# Design review: a minibinder against a Mesorhizobium DUF4424 protein

The target was a DUF4424 domain-containing protein from Mesorhizobium.

Target sequence: MFKVASAIFSLVFVGGANAQSFQHIENCRQLVADADRLTCYDALKADGTAAPLKLEPAMNVADSPVKLARARFNVQMEDTRRSIYNPRIELYLSFENSSAKRVSALAMLITIKDAFGDEILVNDSKLDISIPPGGSTASNTYFFWEDNPFIHDDPYSRLIGPVTASTAKTEVAVKRIVYEDGSVESF

Starting binder: SNERKQELLAEKREQLEKIRARLSDRMKRIYRHLFSKQGGQRREDDDPDDIEVAEIDFEKLDIELLIAYLEEEKKKLPPDEQKIVQEIIDILRM

Every structure here was computed, and every outcome was inferred from those predictions rather than measured.

## 1. K37H

Lys37, in a binder loop, only grazed the target's Glu146. Replacing it with histidine was predicted to be strongly advantageous, and the variant became the incumbent. His37 packed against target Phe144 and Glu146 and formed backbone hydrogen bonds with the latter, probably extending the pairing between binder and target strands.

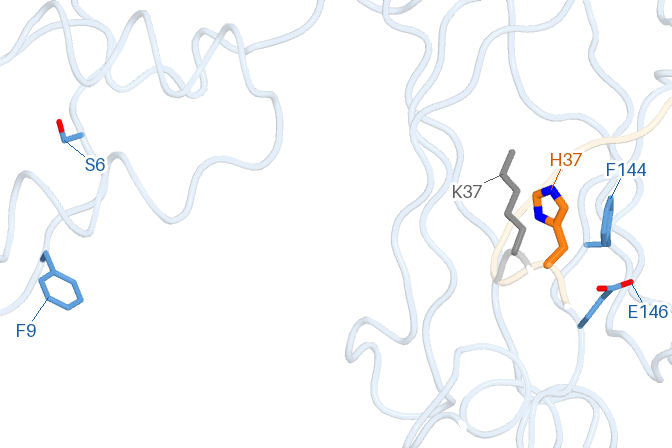
K37H, with the old side chain gray, the new one orange, and target residues, including Phe144 and Glu146, blue. These views use one predicted model apiece and draw its polar contacts as dashes; the description keeps to bonds found in a majority of the models.

## 2. R43P

Arg43, on the binder's strand, lightly touched target Asn140, Thr141 and Tyr142. Proline was predicted to be severely damaging. It made no steady contact, and the pose shifted. Its rigid ring and missing amide hydrogen may have strained the strand in this background.

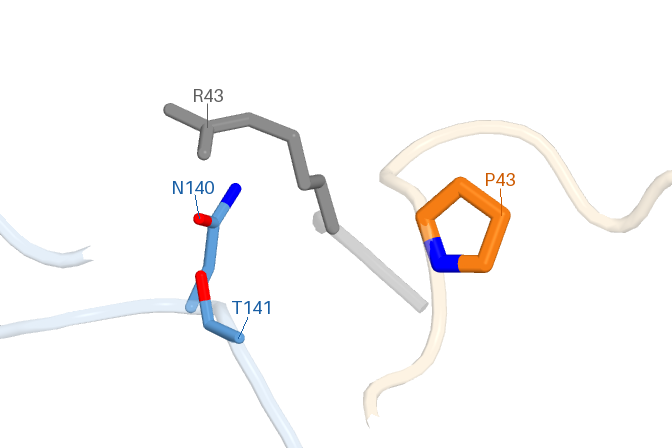
R43P beside target Asn140 and Thr141.

## 3. Y69I

Tyr69, in the binder's third helix, rested against target Phe150. The mutation to isoleucine was predicted to be severely damaging, leaving no reliable pose to inspect. A shorter, β-branched side chain may have fitted poorly against that ring.

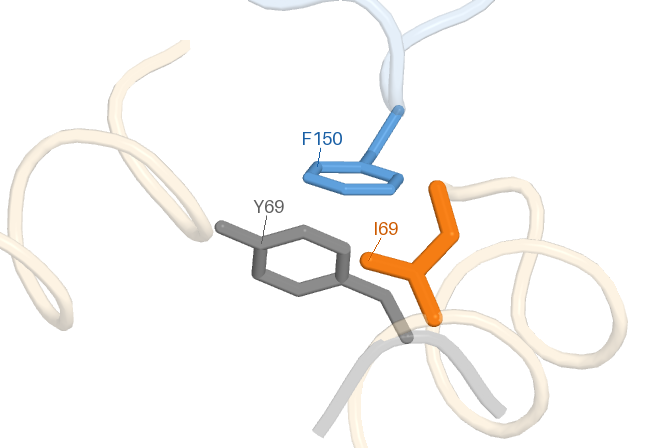
Y69I with target Phe150.

## 4. S36P, G39N, I51Y

Binder Ser36 hydrogen-bonded to target Asn148, while Gly39 brushed target Phe144 and Trp145, and Ile51 brushed target Ser83 and Tyr85. Together, the mutations were predicted to be highly damaging. The new residues packed against target Asn148, Trp145 and Phe144 respectively, but the serine's hydrogen bond vanished. Proline and the loss of glycine may have restricted the backbone entering the strand, though neither was tested alone.

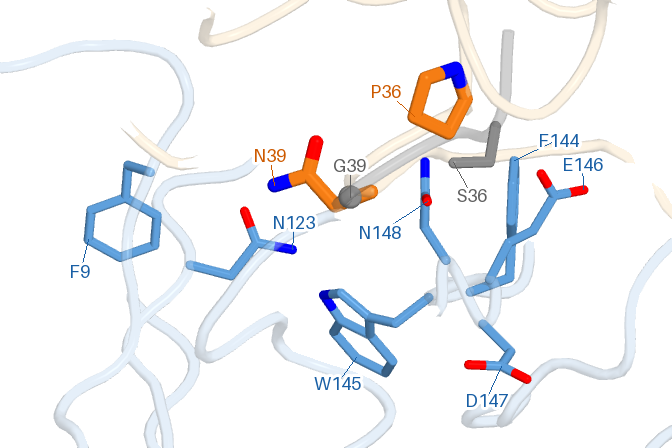
S36P and G39N near target Phe144, Trp145 and Asn148.

## 5. H33L, I63T, L65K

Binder His33 lay against target Pro149 and Phe150, with a backbone hydrogen bond to Asn148. Binder Leu65 also met Phe150, whereas Ile63 had no steady target contact. The combination was predicted to be damaging. Leu33 retained the histidine's contacts, and Lys65 added a bond to the backbone of target Pro149. Placing a charge beside Phe150 may have outweighed that gain.

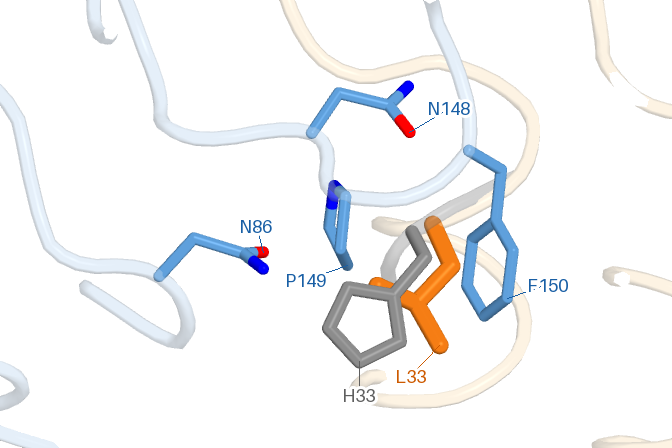
H33L with target Asn86, Asn148, Pro149 and Phe150.

## 6. L23D, H37K, R43P

Binder Leu23 had no steady target contact, His37 held target Phe144 and Glu146, and Arg43 skimmed target Asn140 through Tyr142. This variant was predicted to be advantageous and became the incumbent, carrying Asp23 and Pro43 forward and restoring Lys37.

Neither Asp23 nor Lys37 engaged the target, and Pro43 touched it only lightly. Elsewhere, binder Asp25 reached target Thr80, Arg32 regained a salt bridge to target Glu146, and His33 bonded to target Asn86. Asp23 may have settled the start of the second helix, but its effect was not isolated. The cost of Pro43 apparently depended on the surrounding sequence.

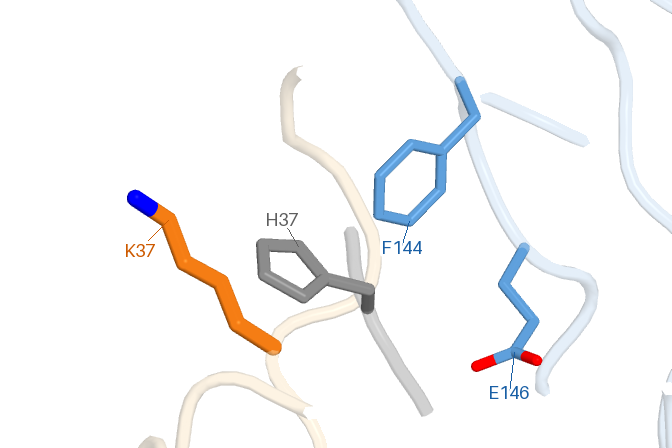
H37K beside target Phe144 and Glu146.

## 7. Y31E

Tyr31, in the binder's second helix, made no lasting contact with the target. Glutamate there was predicted to be damaging. It made none either, yet binder Gln38 lost its hydrogen bonds to the backbone of target Glu146. The tyrosine may have supported the fold that positioned this binder loop.

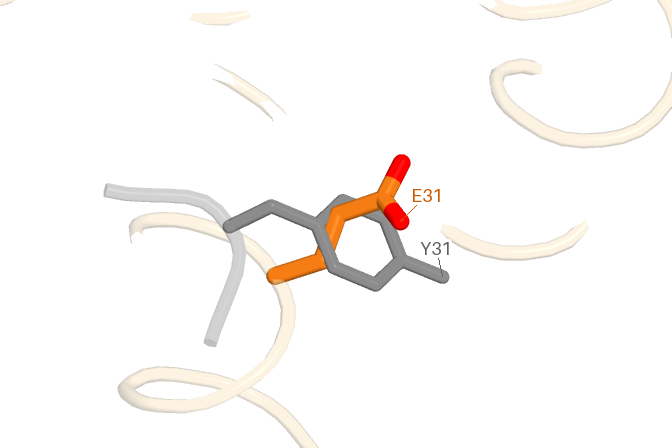
Y31E, with no target residue close enough to draw.

## 8. H33E, E44F, D62N

Binder His33 bonded to target Asn86 and Asn148 and lay against Pro149 and Phe150. Binder Glu44 touched target Tyr92 and paired with Asn140; binder Asp62 touched target His152 and paired with Phe150. Changing all three was predicted to be damaging. Phe44 added packing on target Thr141 and Tyr142, but Glu33 lost target Asn148 and Pro149, and Asn62 lost target His152. A looser hold on that target loop was a plausible cause.

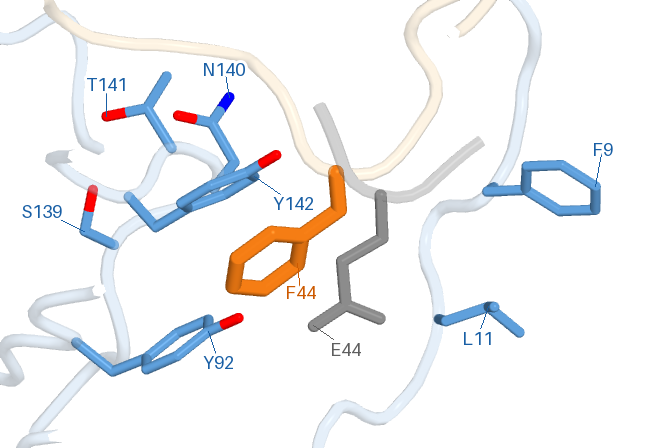
E44F near target Tyr92, Asn140 and Tyr142, with the old binder overlaid on the new pose.

## 9. K28A, R32Y, P43D

Binder Lys28 and Arg32 leaned on target Tyr85, the arginine also forming a salt bridge with Glu146; Pro43 grazed the target strand. The set was predicted to be damaging. Both Tyr85 contacts survived, Tyr32 hydrogen-bonded to target Glu146, and Asp43 to target Thr141. These bonds perhaps failed to compensate for the lost charge pair and for binder Asp25 leaving target Thr80 and Tyr85.

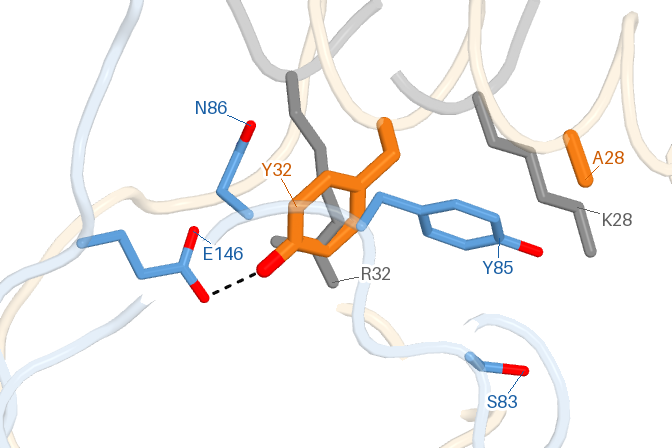
R32Y and K28A with target Tyr85 and Glu146.

## 10. R42M, P43L, Y69M

Binder Arg42 bonded to target Tyr142 and packed against it and Phe144, close to the like-charged target Arg88. Pro43 skimmed the target strand, and Tyr69 met target Phe150. These mutations were predicted to be tolerated, and the incumbent stayed. Met42 kept the backbone pairing and packing, Leu43 contacted target Asn140 and Thr141, and Met69 still reached Phe150. Flexible methionine probably supplied enough nonpolar surface at both of its sites.

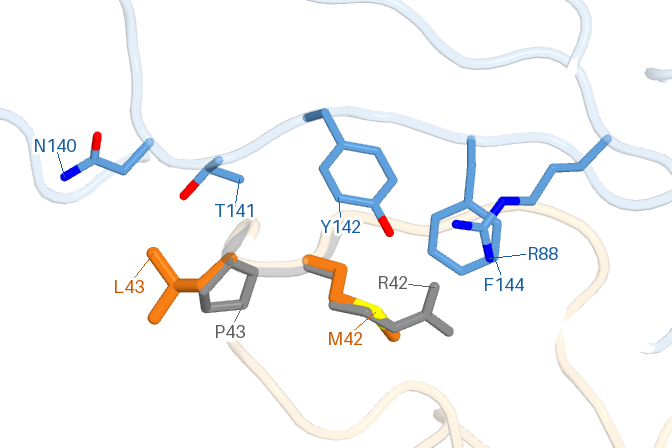
R42M and P43L near target Arg88, Thr141, Tyr142 and Phe144.

## 11. H33L

Binder His33 bridged target Asn86 and the loop from Asn148 to Phe150. On its own, leucine was predicted to be tolerated, without displacing the incumbent. It kept only the backbone bond and packing with target Asn148, suggesting that the histidine ring was dispensable. By inference, variant 5 more likely suffered from I63T or L65K, although its background differed.

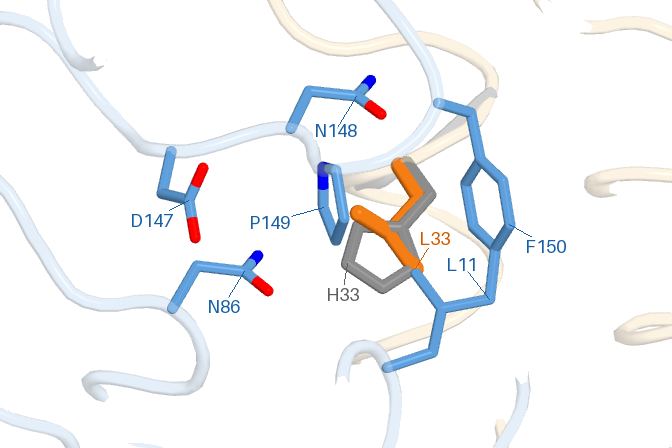
H33L near target Asn86, Asn148 and Phe150, with the old binder overlaid on the new pose.

## 12. R26A, H33L, S36A

Binder Arg26 had no steady target partner, His33 engaged target Asn86 and the Phe150 loop, and Ser36 brushed target Glu146. The prediction was neutral, so nothing was carried forward. Neither alanine held a target contact, while Leu33 touched target Asn148 and Phe150. The trimmed side chains had probably contributed little.

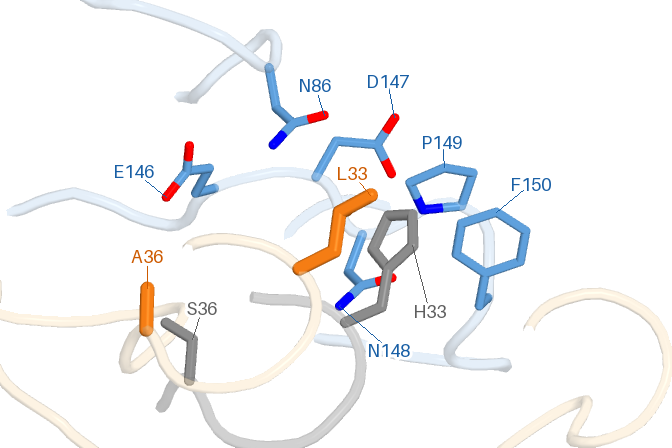
H33L and S36A with target Asn86, Glu146, Asn148 and Phe150.

## 13. R42K, K60R, Y69Q

Binder Arg42 lay across target Tyr142 and Phe144, Lys60 paired with the backbone of target His152, and Tyr69 touched target Phe150. The variant was predicted to be tolerated but was not retained. Lys42 preserved the packing and backbone pairing, and Arg60 added contacts from target Ile151 to Asp153. Gln69 still met Phe150, suggesting, as methionine had, that reach and shape mattered more than aromaticity.

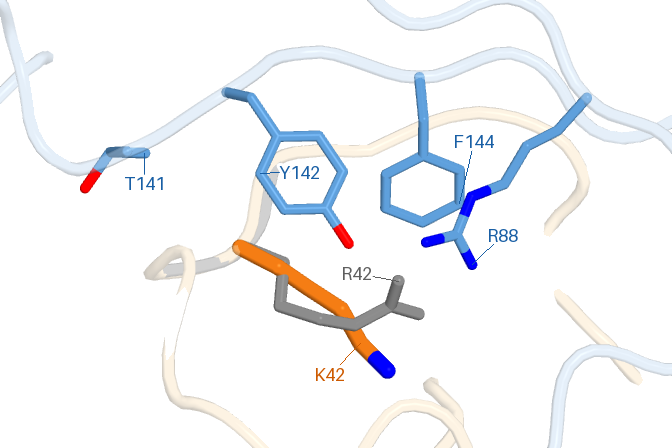
R42K with target Arg88, Tyr142 and Phe144.

## 14. P43Y

Binder Pro43 made only glancing contact with target Asn140 through Tyr142. Tyrosine was predicted to be tolerated, leaving the incumbent in place. It packed against target Asn140 and Thr141, but neighbouring Glu44 lost its backbone bond to Asn140, so gain and loss may have cancelled.

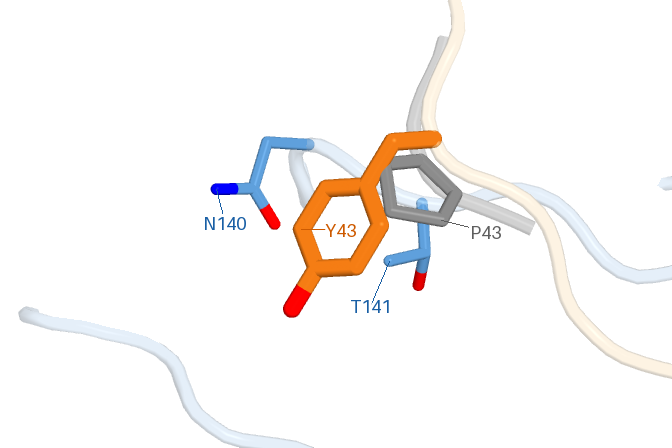
P43Y beside target Asn140 and Thr141.

## 15. Q38S

Binder Gln38 bonded to the backbone of target Glu146 through both main chain and side chain, and also contacted target Asn148 and Asp154. Shortening it to serine was predicted to be neutral, and the incumbent stood. Only the main-chain pairing remained, which was probably the contact that mattered.

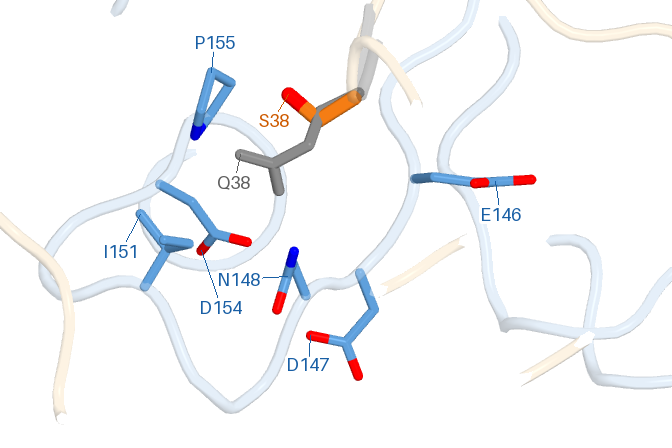
Q38S with target Glu146, Asn148 and Asp154.

## 16. R29V, E44I, L65Y

Binder Arg29 formed a salt bridge with target Glu78 and bonded to the Tyr85 backbone. Binder Glu44 met target Tyr92 and Asn140, and Leu65 met target Phe150. The trio was predicted to be tolerated and was not adopted. Val29 packed against target Tyr85, Ile44 disengaged, and Tyr65 covered target Pro149 and Phe150. Added nonpolar packing may have offset the lost polar contacts.

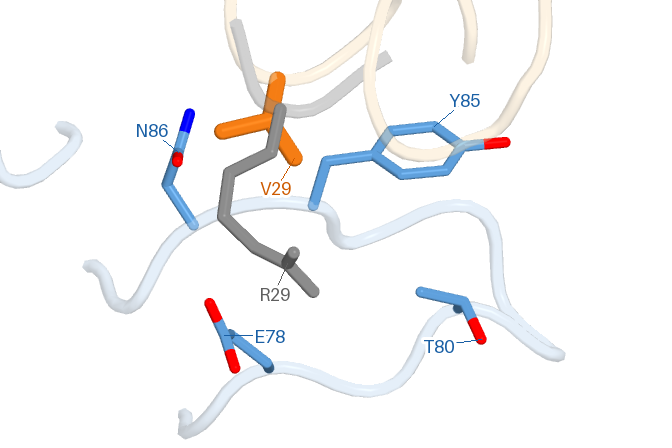
R29V with target Glu78, Thr80, Tyr85 and Asn86.

## The final design and what the predictions favored

Variant 6 was the best overall. It differed from the start by L23D and R43P and was predicted to be far better.

Final binder: SNERKQELLAEKREQLEKIRARDSDRMKRIYRHLFSKQGGQRPEDDDPDDIEVAEIDFEKLDIELLIAYLEEEKKKLPPDEQKIVQEIIDILRM

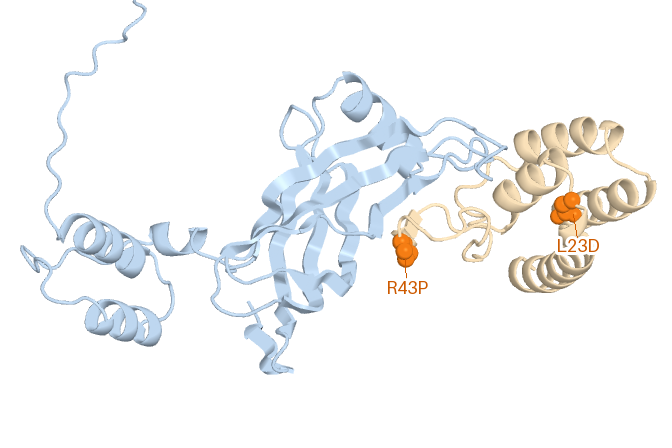
The final complex, with the target pale blue, the binder pale orange, and side chains that differ from the start as orange spheres.

The predictions favored backbone pairing from binder positions 38, 40 and 42 to target Glu146, Phe144 and Tyr142. Position 38 accepted a small polar residue, and position 42 took long, flexible side chains lying across the target's rings.

They also favored an uncharged pocket around target Phe150, built from binder Leu61, Leu65, Leu66 and Tyr69 and secured by the Asp62 backbone. Within combined variants, tyrosine served at 65, and methionine or glutamine at 69. On the binder's second helix, the best design packed Asp25, Lys28 and Arg32 against target Tyr85 and paired Arg32 with target Glu146. Either histidine or leucine suited position 33.

The predictions argued against isoleucine at 69 and glutamate at 31 and, less certainly because other mutations accompanied them, against lysine at 65, glutamate at 33, tyrosine at 32 and a stiffer backbone at 36 and 39. Proline at 43 was favored only alongside Asp23 and Lys37.